Biochemist: An arginine stands between two glutamates on a helix of our target, the copper chaperone CopZ, and a helical minibinder is modelled against that face.

The target sequence is MRVRLQLAGMSCQHCVRAVTQALQGIAGVHAAEVSLEPQEAWVDYDPDQASLEAMRAAVEAEGYQVVAVDPVEG

The starting binder is SREEANEIYREIFAAARAFIAAKQNGDPELFLRGLEEVYRNSRDPVVKRIYGAMVREIRRAVEAGQSLESLHEIFRRYVRLLTALAQRRAQQ

The two are predicted to dock like this:
């Protein structure tokens, strides 16, 4: 499955790396592509292993906000 | 269970929001107060014990005048522990 996370609070490129690493560390996340402009992440994941709650917790623990979650049709 | 794991993640989310508020306001006490609330509401005995340890460590750091960056490092350590526990619970 794929999801787009709308993010806030990222101000620099090392923030992008921190969020990427946090999302990639979740079991069941296959890919995470994080951008600063727009502030968003595209996450490809196995919904049987990874959850939106885990992604939200991981991003927010790094000090950034998940302001919206947009599931991509599969 | 997946439900147990998601409850842990929701608590991490609440704790993270408290840290973000503390950072935005330059007020470490906001983080401590938010953590104490998560601790009080936490129902899983193992998870609650982890929050208890975190609250104690963060309280000491705030009393010592440590920076928000130092508090964040403490928080990250406990988040790694809680995330590992959540993953284990998801497999049960």
């Amino acid at each position: 499955m794929r999801v787009r996370l709308q993010l806030a609070g990222m101000s620099c490129q090392h923030c992008v790396r921190a969020v990427t690493q946090a999302l990639q560390g979740i079991a069941g996340v296959h890919a995470a592509e994080v951008s600063l402009e727009p502030q968003e992440a595209w996450v490809d994941y196995d919904p049987d292993q990874a959850s939106l709650e885990a992604m939200r917790a991981a991003v927010e623990a790094e000090g950034y906000q998940v302001v919206a979650v947009d599931p991509v049709e599969g | 269970s997946r439900e147990e794991a998601n409850e842990i993640y929701r608590e991490i989310f609440a704790a993270a929001r408290a840290f973000i508020a503390a950072k935005q306001n330059g007020d470490p006490e906001l983080f401590l107060r938010g953590l104490e609330e998560v601790y009080r509401n936490s129902r899983d005995p193992v998870v609650k014990r982890i929050y208890g340890a975190m609250v104690r460590e963060i309280r000491r750091a705030v009393e010592a005048g440590q920076s928000l960056e130092s508090l964040h490092e403490i928080f990250r350590r406990y988040v790694r522990l809680l995330t590992a526990l959540a993953q284990r619970r998801a497999q049960q």

Structural biologist: That is target R56, flanked by E53 and E60. Every structure and binding outcome here is computed, not measured. Each step makes substitutions in the incumbent, the best binder so far.

Biochemist: On the binder, R2 hydrogen-bonds to the backbone of target P47 and D48, Y9 covers target E53, A54 and A57, and R76 pairs with target E62. Is R2S+Y9W+R76Q predicted to bind better?

Structural biologist: No, far worse, with no reliable pose. Lost polar contacts or tryptophan's bulk could be responsible.

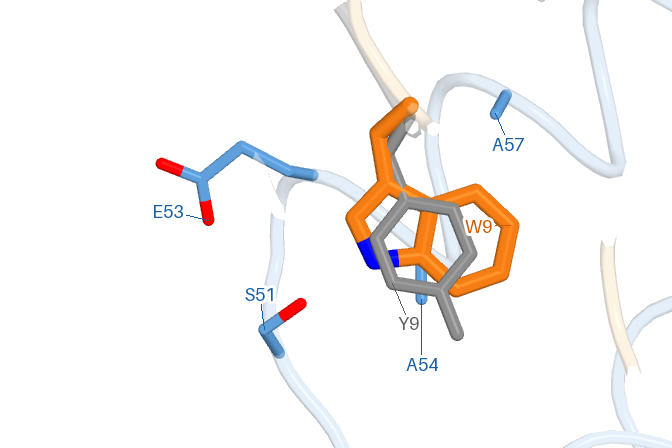
Y9W near target E53, A54 and A57, with the old side chain gray, the new one orange and target residues blue. In every panel, a dashed line is a polar contact in that particular model; the description keeps to bonds found in a majority of the models.

Biochemist: Would you estimate that Y9S alone, removing that ring, strengthens, weakens or preserves binding?

Structural biologist: Weakens, by this estimate. Serine keeps only target E53, probably being too short to cover the alanines.

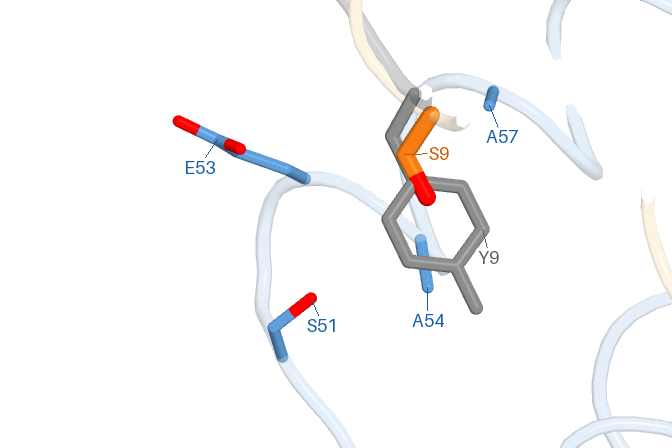
Y9S beside target S51, E53, A54 and A57.

Biochemist: Binder I12 rests on target A57, while H72 hydrogen-bonds to target A61's backbone and touches E62. Tell me if Y9W+I12W+H72I compromises predicted binding.

Structural biologist: Yes, severely; no convincing complex emerges. The tryptophans may crowd the helix, and isoleucine cannot make that hydrogen bond, but the effects are inseparable.

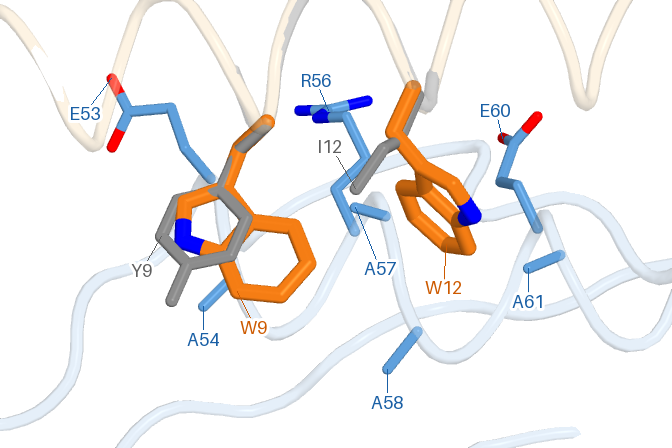
Y9W and I12W laid onto the earlier pose, near target E53, A54, A57 and A61.

Biochemist: Binder A16 lies against target E60. Would A16N be a predicted upgrade?

Structural biologist: No, a large downgrade, without a dependable pose. Asparagine is bigger and less suited to helices, so I suspect this spot needs something small.

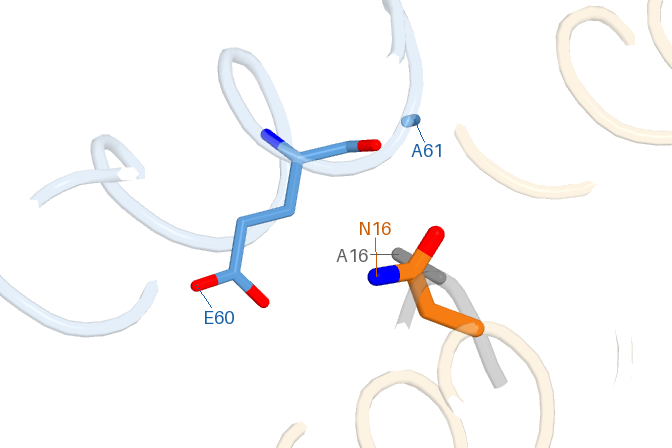
A16N beside target E60 and A61.

Biochemist: Binder R17 forms a salt bridge with target E60 but sits near the like-charged R56. Is R17Y predicted to be better?

Structural biologist: No, comparable, so the incumbent stays. Tyrosine makes no lasting contact. Elsewhere, binder F13 trades target E60 for A57, Y9 loses A57, R76 leans on target E62, and Q87 hydrogen-bonds to target A27's backbone. Relieved repulsion may offset the lost bridge.

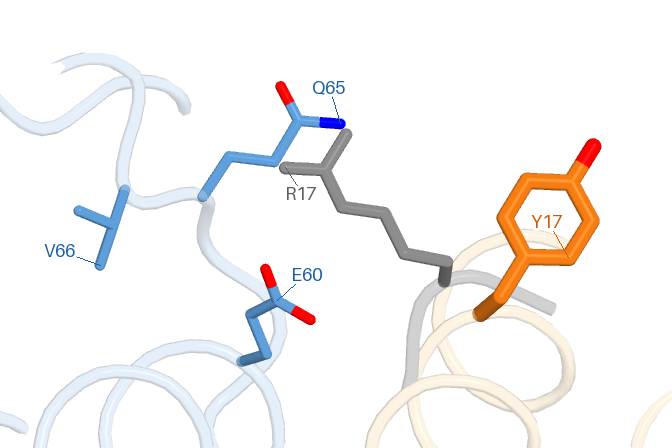
R17Y with target E60, Q65 and V66.

Biochemist: Binder V79, on the fourth helix, touches target A61. What is your estimate for V79T?

Structural biologist: It weakens predicted binding. The contact survives, but a hydroxyl probably suits alanine's methyl group less well than valine's hydrocarbon does.

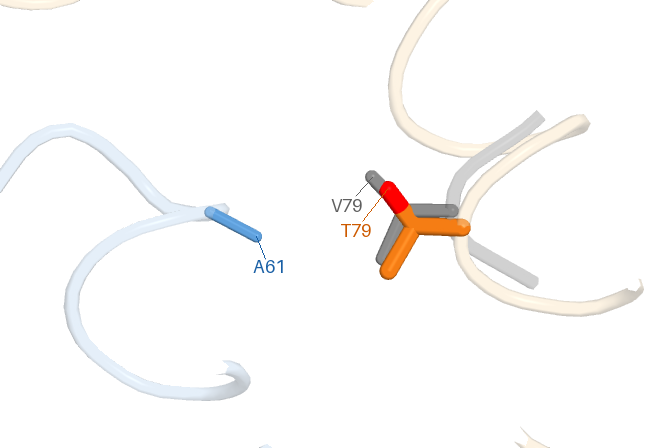
V79T beside target A61.

Biochemist: Tell me if I12T, at the contact with target A57, compromises binding in the model.

Structural biologist: Yes, it does. Threonine still reaches A57, but likely offers too little nonpolar surface.

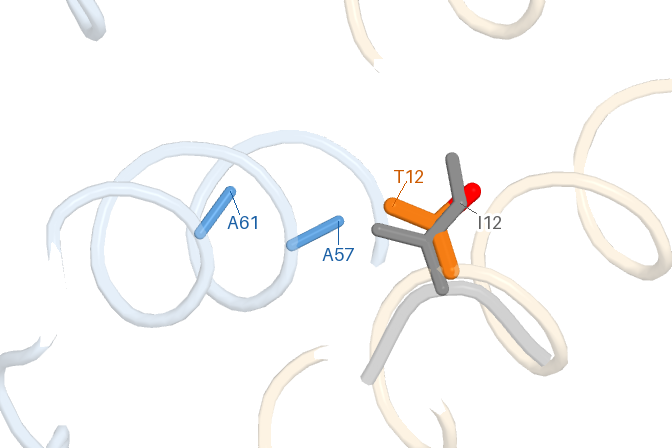
I12T with target A57 and A61.

Biochemist: Binder F13 lies across target R56 and E60. Suppose someone swaps in F13Y. Is that an upgrade?

Structural biologist: Yes, a predicted upgrade, and it becomes the incumbent. Tyrosine keeps those contacts and adds target E53 and A57. A ring with a polar tip plausibly suits these charged surroundings.

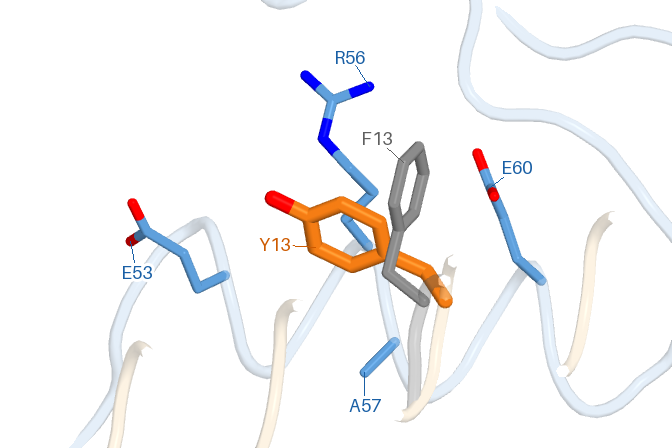
F13Y among target E53, R56, A57 and E60.

Biochemist: Take that Y13, H72 at target A61 and E62, and binder Q87, which grazes target A27. Is Y13E+H72V+Q87Y predicted to bind better?

Structural biologist: No, far worse, and its placement is uncertain. Glutamate between the target's glutamates should be repelled, and valine forfeits histidine's hydrogen bond, though neither effect is isolated.

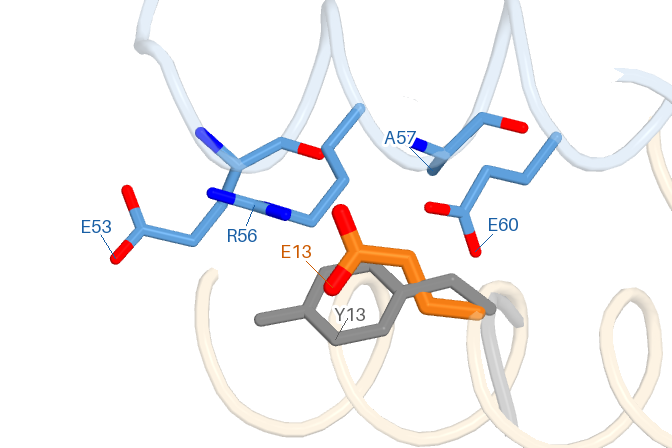
Y13E laid onto the earlier pose, among target E53, R56, A57 and E60.

Biochemist: Binder N6 now rests against target E53. With Y13 and Q87 placed as before, does N6D+Y13R+Q87E strengthen, weaken or preserve binding?

Structural biologist: Strengthens it greatly, by this estimate, and all three substitutions carry forward. R13 forms salt bridges with target E53 and E60 while lying against A57 and the like-charged R56. E87 hydrogen-bonds to target A27's backbone, D6 only brushes target S51 and E53, and binder R10 settles against E53. Charge pairing is an appealing explanation, but the credit belongs to the set.

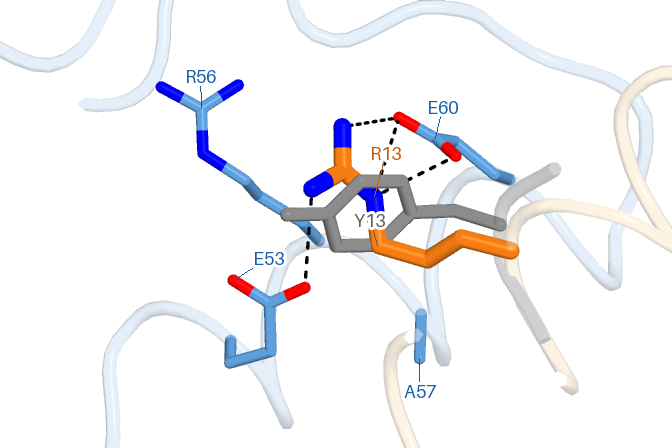
Y13R among target E53, R56, A57 and E60.

Biochemist: Binder H72 still bonds to target A61's backbone and touches E62. Tell me if H72Y alone compromises predicted binding.

Structural biologist: Yes, drastically, leaving no trustworthy pose. Histidine's size and hydrogen-bond geometry probably fit this helix end in a way the longer tyrosine cannot.

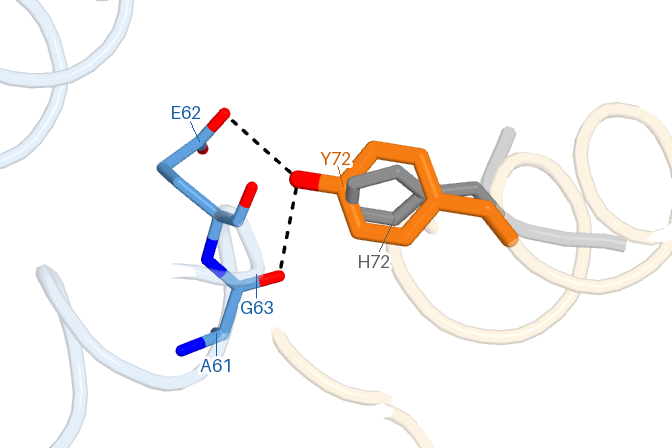
H72Y beside target A61, E62 and G63.

Biochemist: Binder Y9 still covers target E53, A54 and A57. Would Y9F be an upgrade?

Structural biologist: No, a predicted wash, so tyrosine stays. Phenylalanine keeps the same contacts, and binder D6 gains a hydrogen bond to target S51. The ring seems to matter more than its hydroxyl.

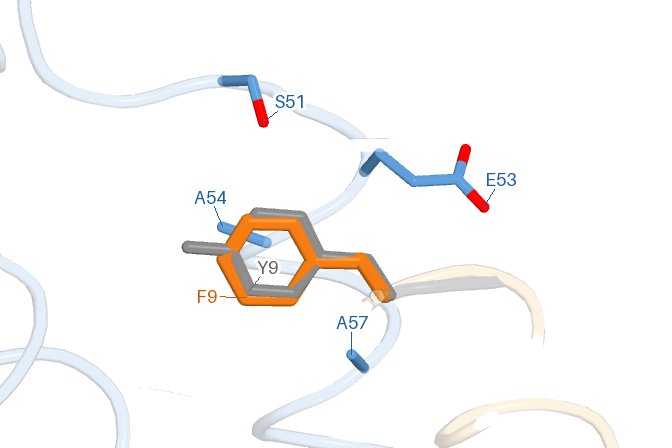
Y9F beside target S51, E53, A54 and A57.

Biochemist: Binder R2 now just skims target D48, while I12 and V79 meet target A57 and A61, respectively. Is R2H+I12P+V79H predicted to be better?

Structural biologist: No, far worse, and the pose shifts. H2 and P12 make no stable contact, while H79 touches target A57 and A61. Binder Y9 loses target A54 and A57, and R10 stops resting against E53. Proline may distort the first helix, though it isn't tested alone.

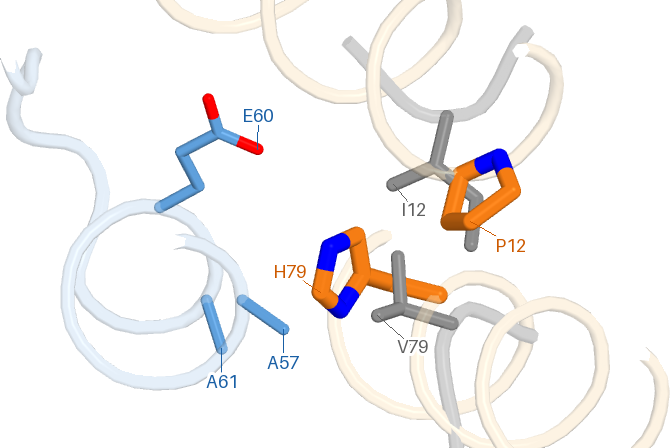
V79H and I12P near target A57, E60 and A61, with the old binder laid onto the new pose.

Biochemist: And your estimate for R2H+I12Y+H72I, replacing the contacts with target D48, A57 and A61?

Structural biologist: Predicted binding weakens sharply, with no credible docking. Crowding by tyrosine or the loss of histidine's hydrogen bond could each contribute.

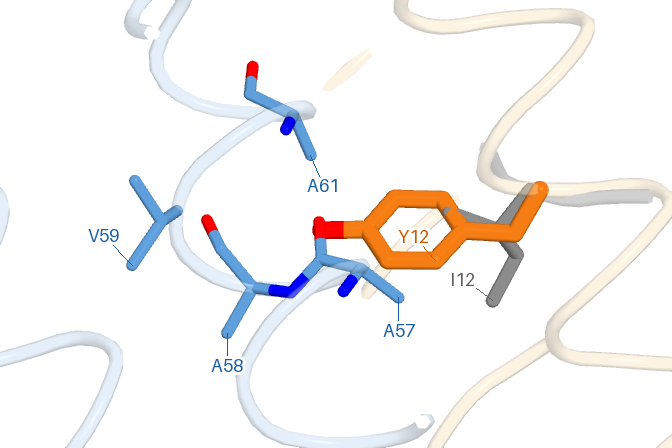
I12Y laid onto the earlier pose, near target A57, A58, V59 and A61.

Biochemist: Binder F75 sits against target A61. Tell me if F75W compromises binding.

Structural biologist: Yes, it is predicted to. Tryptophan keeps the contact and adds a hydrogen bond to A61's backbone, so the contacts don't explain the loss.

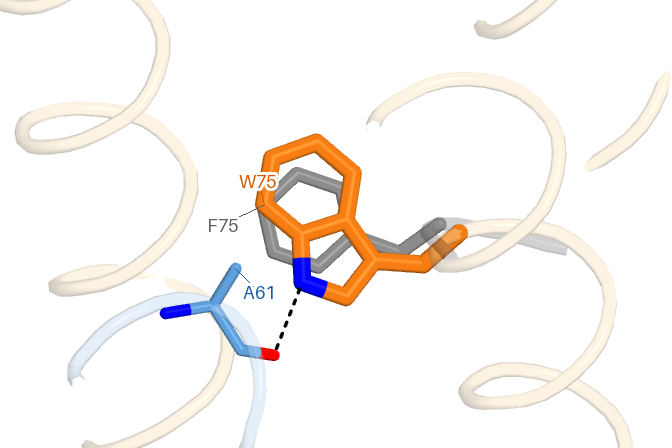
F75W beside target A61.

Biochemist: Binder V55, on the third helix, has no persistent target contact. Would V55I be an upgrade?

Structural biologist: No, more of a wash in the prediction, and it isn't kept. Isoleucine also stays clear of the target, which likely explains the indifference.

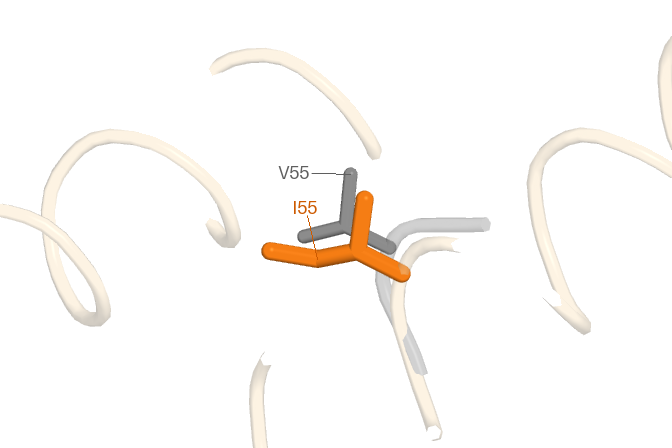
V55I, with no target residue close enough to draw.

Biochemist: Which design comes out best overall?

Structural biologist: The starting binder with N6D+F13R+Q87E, predicted to bind far better than the original, with a confidently modelled interface.

Its sequence is SREEADEIYREIRAAARAFIAAKQNGDPELFLRGLEEVYRNSRDPVVKRIYGAMVREIRRAVEAGQSLESLHEIFRRYVRLLTALAERRAQQ

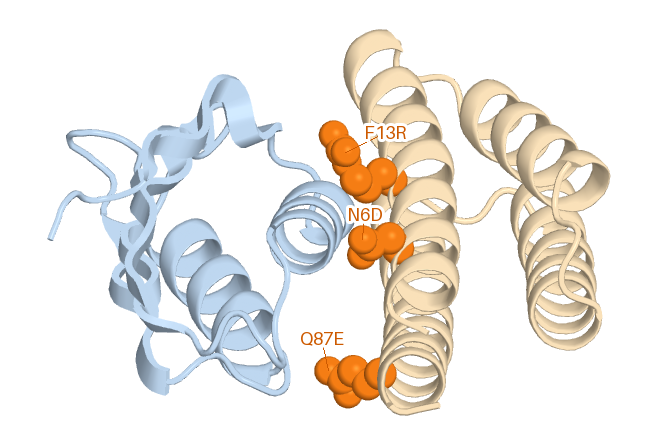
The final complex, target pale blue and binder pale orange, with side chains that differ from the start as orange spheres.

Biochemist: What does this target want from a binder?

Structural biologist: The predictions favor nonpolar cover for its exposed alanines: tyrosine or phenylalanine at binder position 9 over target A54 and A57, I12 on A57, and F75 and V79 on A61. They also favor a small A16 against target E60, and H72 bonding to A61's backbone. At binder position 13, tyrosine beats phenylalanine, and the best design has arginine bridging target E53 and E60, introduced together with D6 and E87. That design also keeps R76 paired with target E62.

On the binder, the predictions argue against serine at 9, threonine at 12 or 79, asparagine at 16, tyrosine at 72 and tryptophan at 75. Tryptophan at 9, proline or large rings at 12, and glutamate at 13 look risky too, though they appear only in combinations.